# A nanobody against a DUF971 domain-containing protein from Balneolaceae

A leucine on one of the target's strands, with a histidine and a glycine just before it, marked the middle of an otherwise largely polar binding site. The target was a DUF971 domain-containing protein from Balneolaceae, possibly a single domain of it, and the binder was a 113-residue nanobody (VHH). All structures and binding effects described here were model predictions, and experiments might show something different.

Target sequence: MEPSTTPAGLEIDNENQKMLIEWGDGHLSVYPLYGLRKNCPCVVCRGGHSQMNKFEPEAFFEKDPARMEITSVKQIGNHALQITWHDGHDTGMYRWSTLRELDPENHKELDQ

Starting nanobody: DVQLQASGGGSVQAGGSLRLSCVASQNIFSDDPMGWYRQVPGSQRERVALIYDSLTIYAGSVEGRFTISRDNAKNSIYLQMNNLKPEDSAVYYCRAQKGRTYWGQGTQVTVSS

Residues were numbered sequentially along each chain, without an antibody numbering scheme. In the starting model, the binder's CDR2 lay across the target's strands, including that leucine, L28. CDR3 ran alongside target G26, H27 and L28 and reached E105 on a helix. Two CDR1 aspartates paired with target K108, and the binder's framework residue R47 paired with target E22.

Each round made one mutation in the parent sequence, meaning the best design up to that point, and was judged against it.

## The face of the strands

Round 1 tested L50V in the binder's CDR2, where the leucine rested against target L20 and L28. The mutation likely made the nanobody a far looser binder than the parent sequence, and it was dropped. The variant had no reliable docked structure, so its contacts could not be read. Valine is one carbon shorter and branches closer to the backbone, so it may have fallen short of the target's leucines.

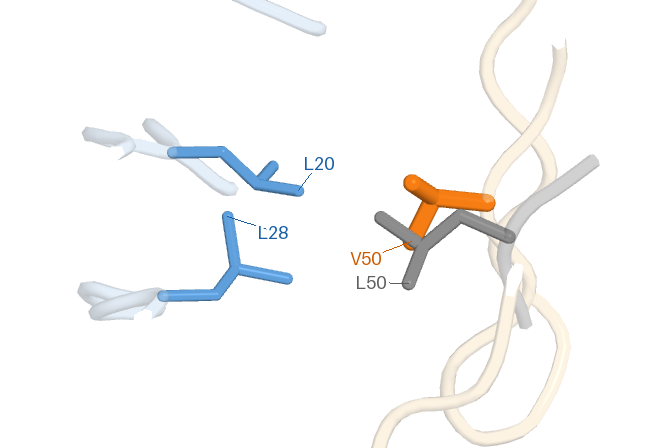
L50V beside target L20 and L28, with the old side chain in gray, the new one in orange and target residues in blue. Throughout, dashed lines are the polar contacts of just the one model drawn; only those that persist from model to model count as bonds in the text.

Round 2 made R95K in CDR3. The binder's arginine hydrogen-bonded to the backbone of target G26 and lay against L28. In the predictions, the variant looked like neither a better nor a worse binder, so arginine stayed. Lysine kept the G26 bond and exchanged the L28 contact for a salt bridge with target E22. Elsewhere, binder P33, Y37 and R47 picked up contacts with target L28, E22 and E11 respectively, while binder Q97 lost its bond to E105. The gains and losses seemed to cancel.

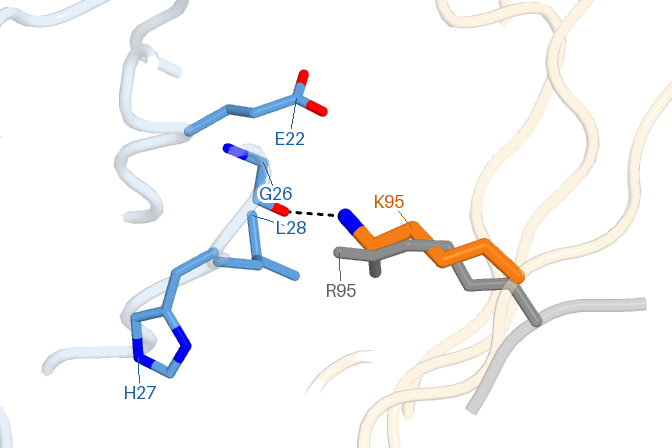
R95K with target E22, G26, H27 and L28.

Round 3 tried D53E in CDR2, where the aspartate only grazed target K18. Introducing it was predicted to raise binding, and the variant became the parent sequence. The glutamate formed a salt bridge with K18. Since both residues carry the same charge, the gain probably came from reach: one more methylene brought the carboxylate close enough to pair with the lysine.

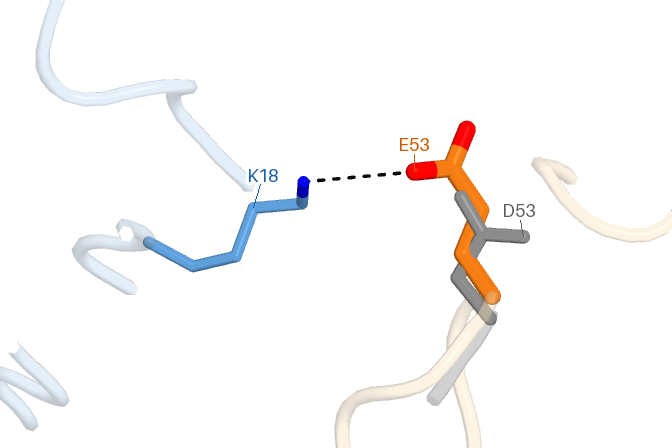
D53E and target K18.

Round 4 made L55I in the same loop, at a leucine that leaned on target D13. This likely gave a looser binder than the parent sequence and was not kept. Isoleucine sat against target N16 and K18 instead. Binder P33 and Y37 gained contacts with L28 and E22, but binder D31 and D32 both lost their salt bridges to target K108. Moving the branch nearer the backbone may have changed how the nanobody sat, at a cost to CDR1.

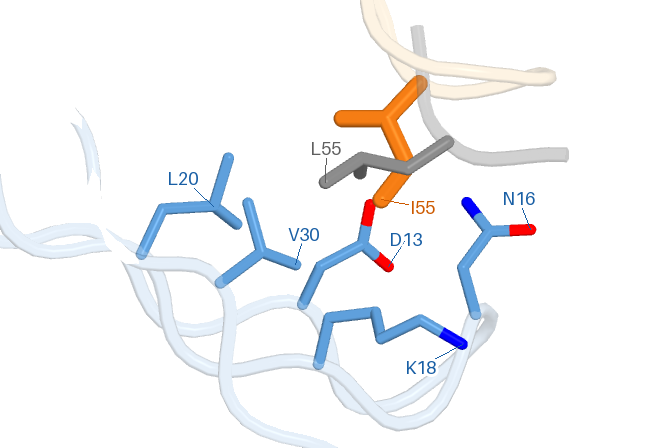
L55I among target D13, N16, K18, L20 and V30.

## The strand edge and the helical side

Round 5 tested T101N in CDR3, where the binder's threonine had no lasting contact with the target. The variant looked like a worse binder in the model, and threonine remained. Asparagine did form a hydrogen bond to the backbone of target G26, so the contacts alone did not explain the loss. One possibility was that the bond did not repay the cost of taking a polar amide out of water.

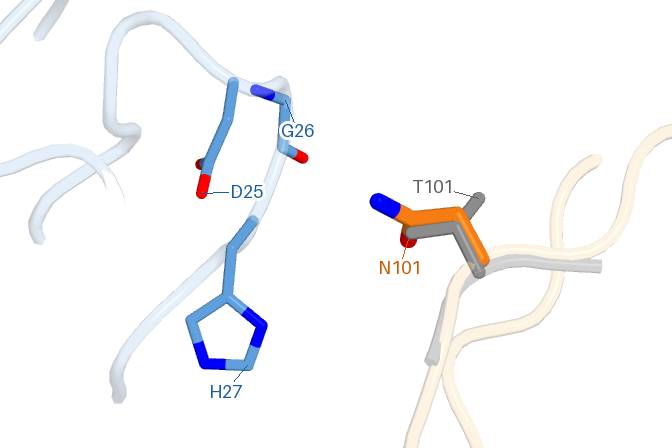
T101N near target D25, G26 and H27.

Round 6 made D31T in CDR1. The binder's aspartate formed a salt bridge with target K108 but also sat near the like charge of target D111. The mutation was predicted to leave binding about where it was, and the parent sequence did not change. Threonine made only a glancing contact with K108. Removing the charge took away an attraction and a repulsion together, and the two may have been of similar size.

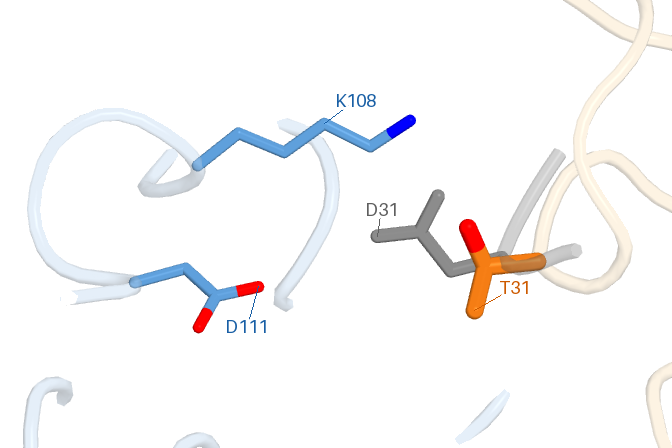
D31T with target K108 and D111.

Round 7 tried Q97F in CDR3. The binder's glutamine lay against target H27 and L28 and hydrogen-bonded to both the L28 backbone and E105. Phenylalanine likely made the nanobody a much looser binder, and it was discarded. The model could not place the variant on the target with confidence. A phenyl ring is bulkier than an amide and lacks its hydrogen-bonding groups, so it probably left the polar partners at this spot unsatisfied.

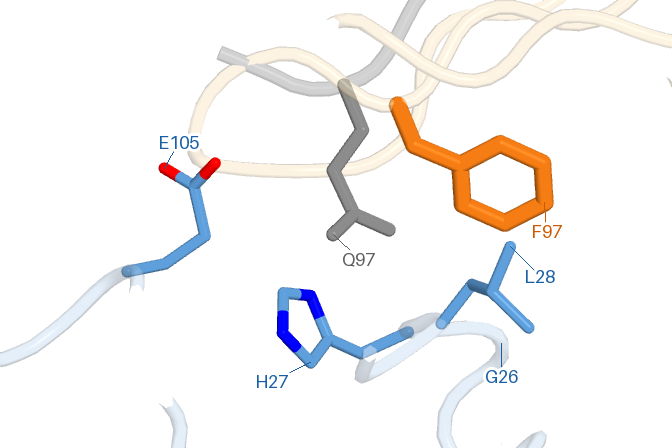
Q97F with target G26, H27, L28 and E105.

Round 8 made G99N, two residues further along CDR3, where the glycine backbone hydrogen-bonded to target E105. The variant looked like a far worse binder in the prediction and was set aside. No dependable complex emerged. Glycine takes up little room and allows backbone angles that most residues disfavor, so adding a side chain may have crowded the helix or reshaped the loop.

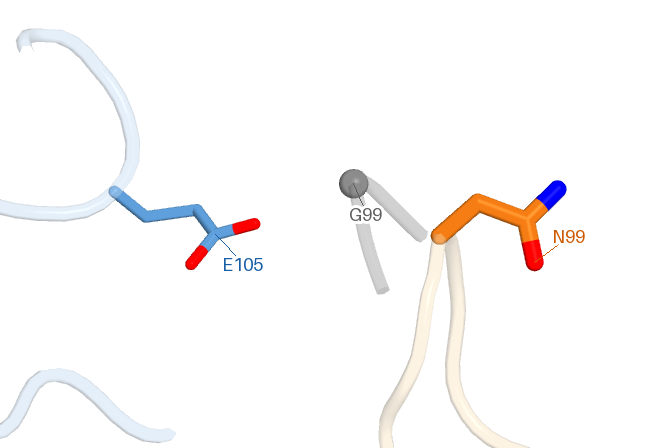
G99N and target E105.

## The N16 loop and the neighboring strands

Round 9 tested S54R in CDR2, at a serine that hydrogen-bonded to target N16. Introducing arginine was predicted to lower binding sharply, and serine stayed. The new side chain hardly touched N16. Binder P33 and L55 gained contacts with target L28 and L20, while binder R95 came off L28. A long, charged side chain seemed unable to reproduce the close-range bond of a small hydroxyl.

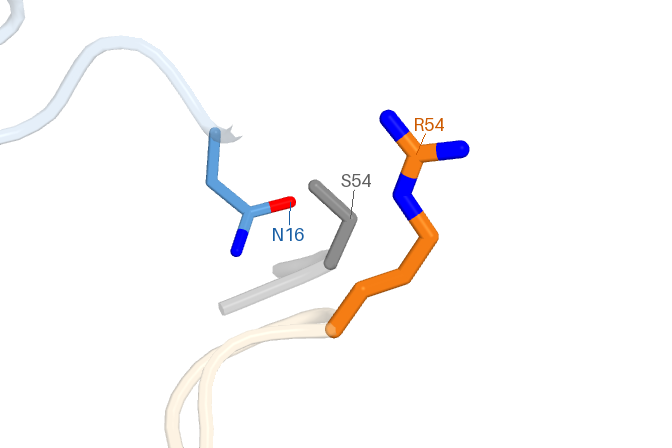
S54R and target N16.

Round 10 made S54K, again replacing the serine bonded to target N16. It likely made the nanobody a far looser binder than the parent sequence, and it too was dropped. Lysine only brushed N16, the same P33 and L55 contacts appeared, and binder D31 and D32 lost their salt bridges to target K108. The lost N16 bond was common to both mutations and offered the simplest explanation, although size and positive charge could not be ruled out.

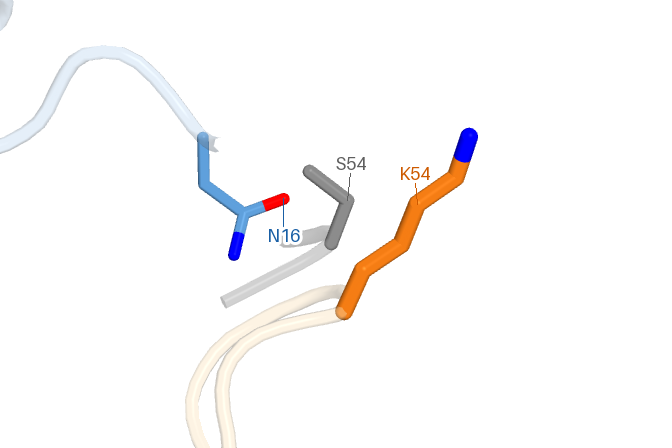
S54K and target N16.

Round 11 tried Q97E, changing the CDR3 glutamine that touched target H27 and bonded to the L28 backbone and E105. The variant looked like a much worse binder in the model and was not kept. It yielded no trustworthy binding geometry. Glutamate has nearly the same shape as glutamine, but it cannot normally donate a hydrogen bond and would bring a negative charge close to E105. Together with Q97F, this suggested that the position depended on the neutral amide.

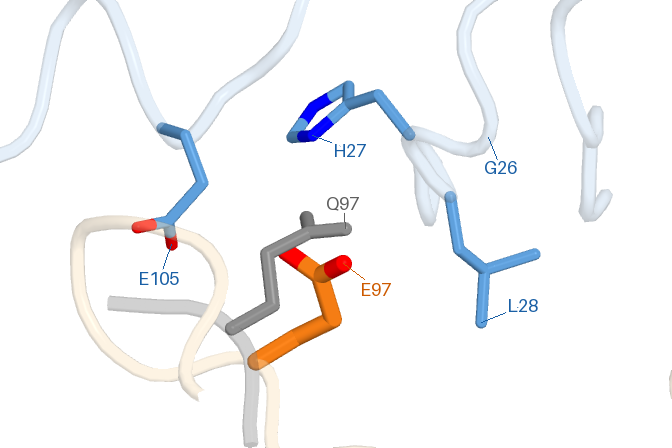
Q97E with target G26, H27, L28 and E105.

Round 12 made L50P in CDR2, where the leucine of the current parent sequence rested on target L28. Introducing proline was predicted to lower binding greatly, so leucine remained. Proline still touched L28, but the nanobody shifted on the target. Binder P33 met L28 and binder Y37 packed against and bonded to E22, while both CDR1 salt bridges to K108 disappeared. The compact ring, which also constrains the backbone, may have kept its contact only by drawing the binder out of position.

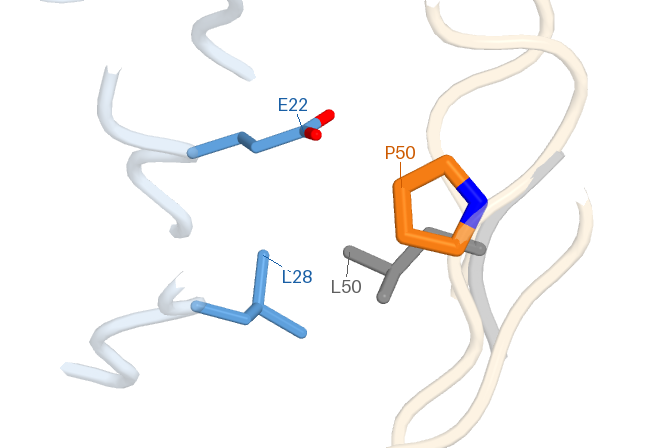
L50P with target E22 and L28, the earlier binder overlaid on the variant's pose.

Round 13 tested I57L, at a CDR2 isoleucine that lay against target E11. It likely made the binder neither tighter nor looser, and isoleucine was retained. Leucine lay against E11 in its turn. This contact apparently accepted an aliphatic side chain of that size with either branching pattern.

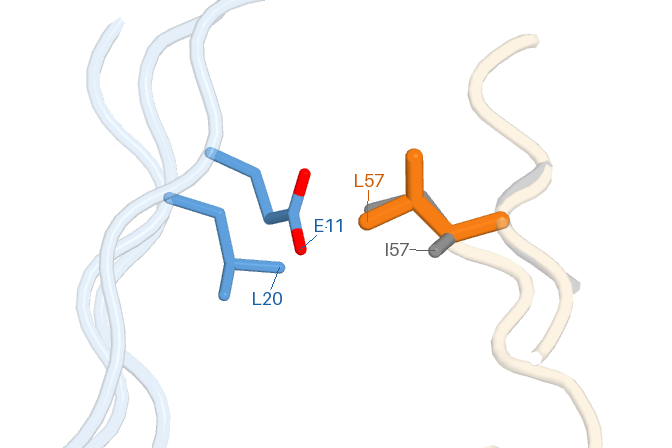
I57L near target E11 and L20.

## Around K108, L28 and G26

Round 14 made D31N, replacing the CDR1 aspartate that paired with target K108 and sat close to target D111. The variant looked like a better binder in the prediction and became the parent sequence, now with two mutations. N31 hydrogen-bonded to K108 through its backbone, and the like-charge contact with D111 was gone. Neutrality alone could not account for the gain, because D31T had made little difference. Asparagine probably relieved the repulsion while keeping an aspartate-like shape that held the loop near K108.

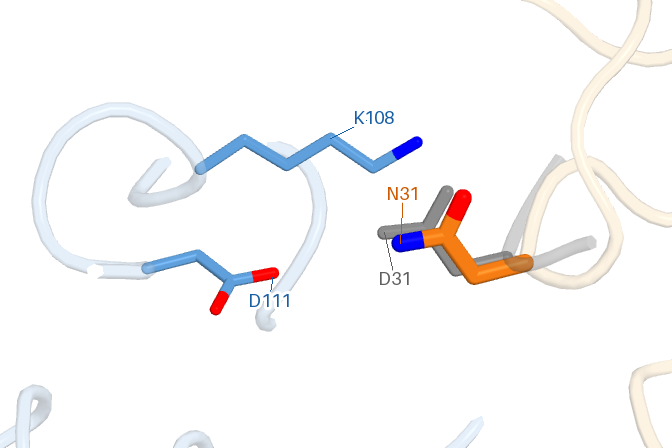
D31N with target K108 and D111.

Round 15 tried L50A, at the binder leucine resting on target L28. Introducing alanine was predicted to lower binding by a wide margin, and it was discarded. The model found no convincing way to dock the variant. Valine, proline and alanine all reach less far than leucine, which suggested that the full side chain was needed to fill the space over L28.

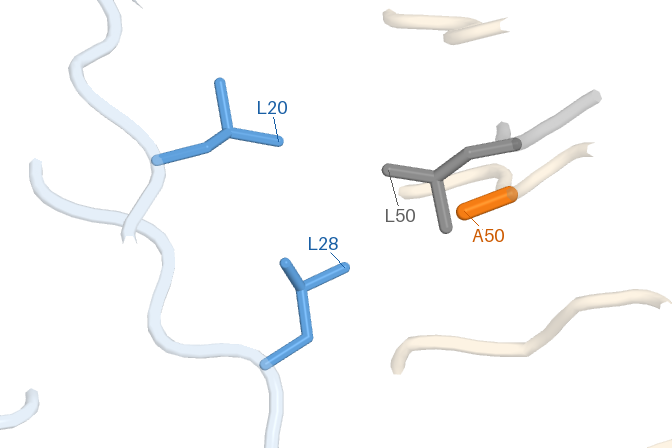
L50A beside target L20 and L28.

Round 16 made T101I in CDR3, where the threonine had no consistent target contact. The mutation likely made the nanobody a tighter binder than the parent sequence, and it was carried forward. Isoleucine packed against target G26. It keeps threonine's branching but is larger and nonpolar, so it could plausibly cover the backbone that a glycine leaves exposed. Given the predicted loss with T101N, this spot seemed to prefer nonpolar packing to an extra hydrogen bond.

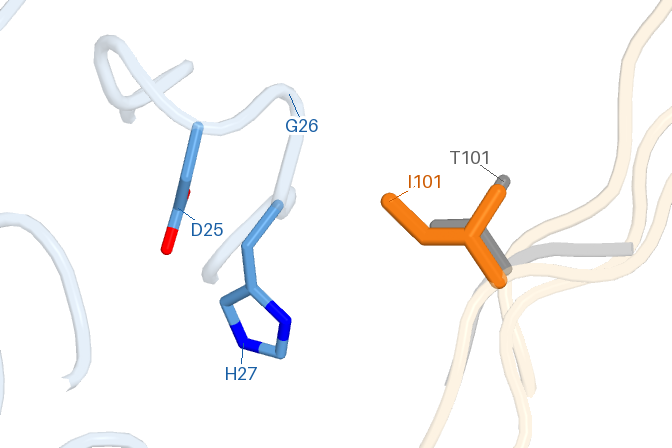
T101I near target D25, G26 and H27.

## The whole interface

The best design carried D31N, D53E and T101I. It was predicted to bind far better than the starting nanobody, and its interface was modelled with confidence.

Final nanobody: DVQLQASGGGSVQAGGSLRLSCVASQNIFSNDPMGWYRQVPGSQRERVALIYESLTIYAGSVEGRFTISRDNAKNSIYLQMNNLKPEDSAVYYCRAQKGRIYWGQGTQVTVSS

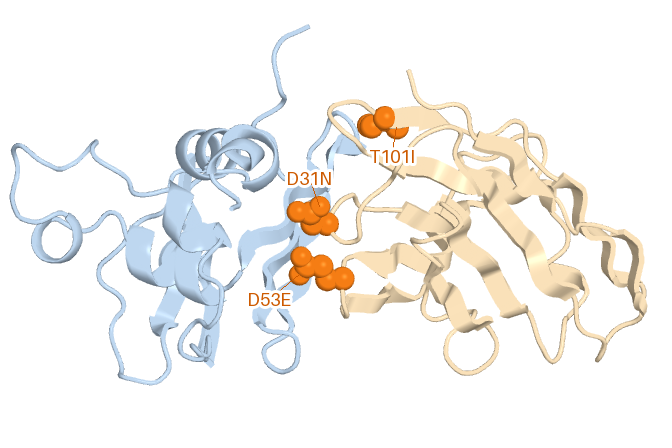
The final complex, with the target in pale blue, the binder in pale orange and the side chains that differ from the start as orange spheres.

The predictions favored a binder built around four positions: a full-length leucine at 50 over target L28, a small serine at 54 bonded to N16, a glutamine at 97 linking H27 and L28 to E105, and a glycine at 99 presenting its backbone to E105. Every mutation tried at these positions brought a large predicted loss.

Around them, the models preferred an acid at binder position 53 long enough to reach target K18, a neutral amide at 31 near K108 and D111, and a branched nonpolar side chain at 101 against G26. Leucine fared better than isoleucine at 55, while 57 accepted either and 95 accepted arginine or lysine. Binder D32 and R47 paired with target K108 and E22 in the final model but were never varied.

The changes to avoid, on these predictions, were shorter side chains at binder position 50, long basic ones at 54, an aromatic or acid at 97, and asparagine at 99 or 101.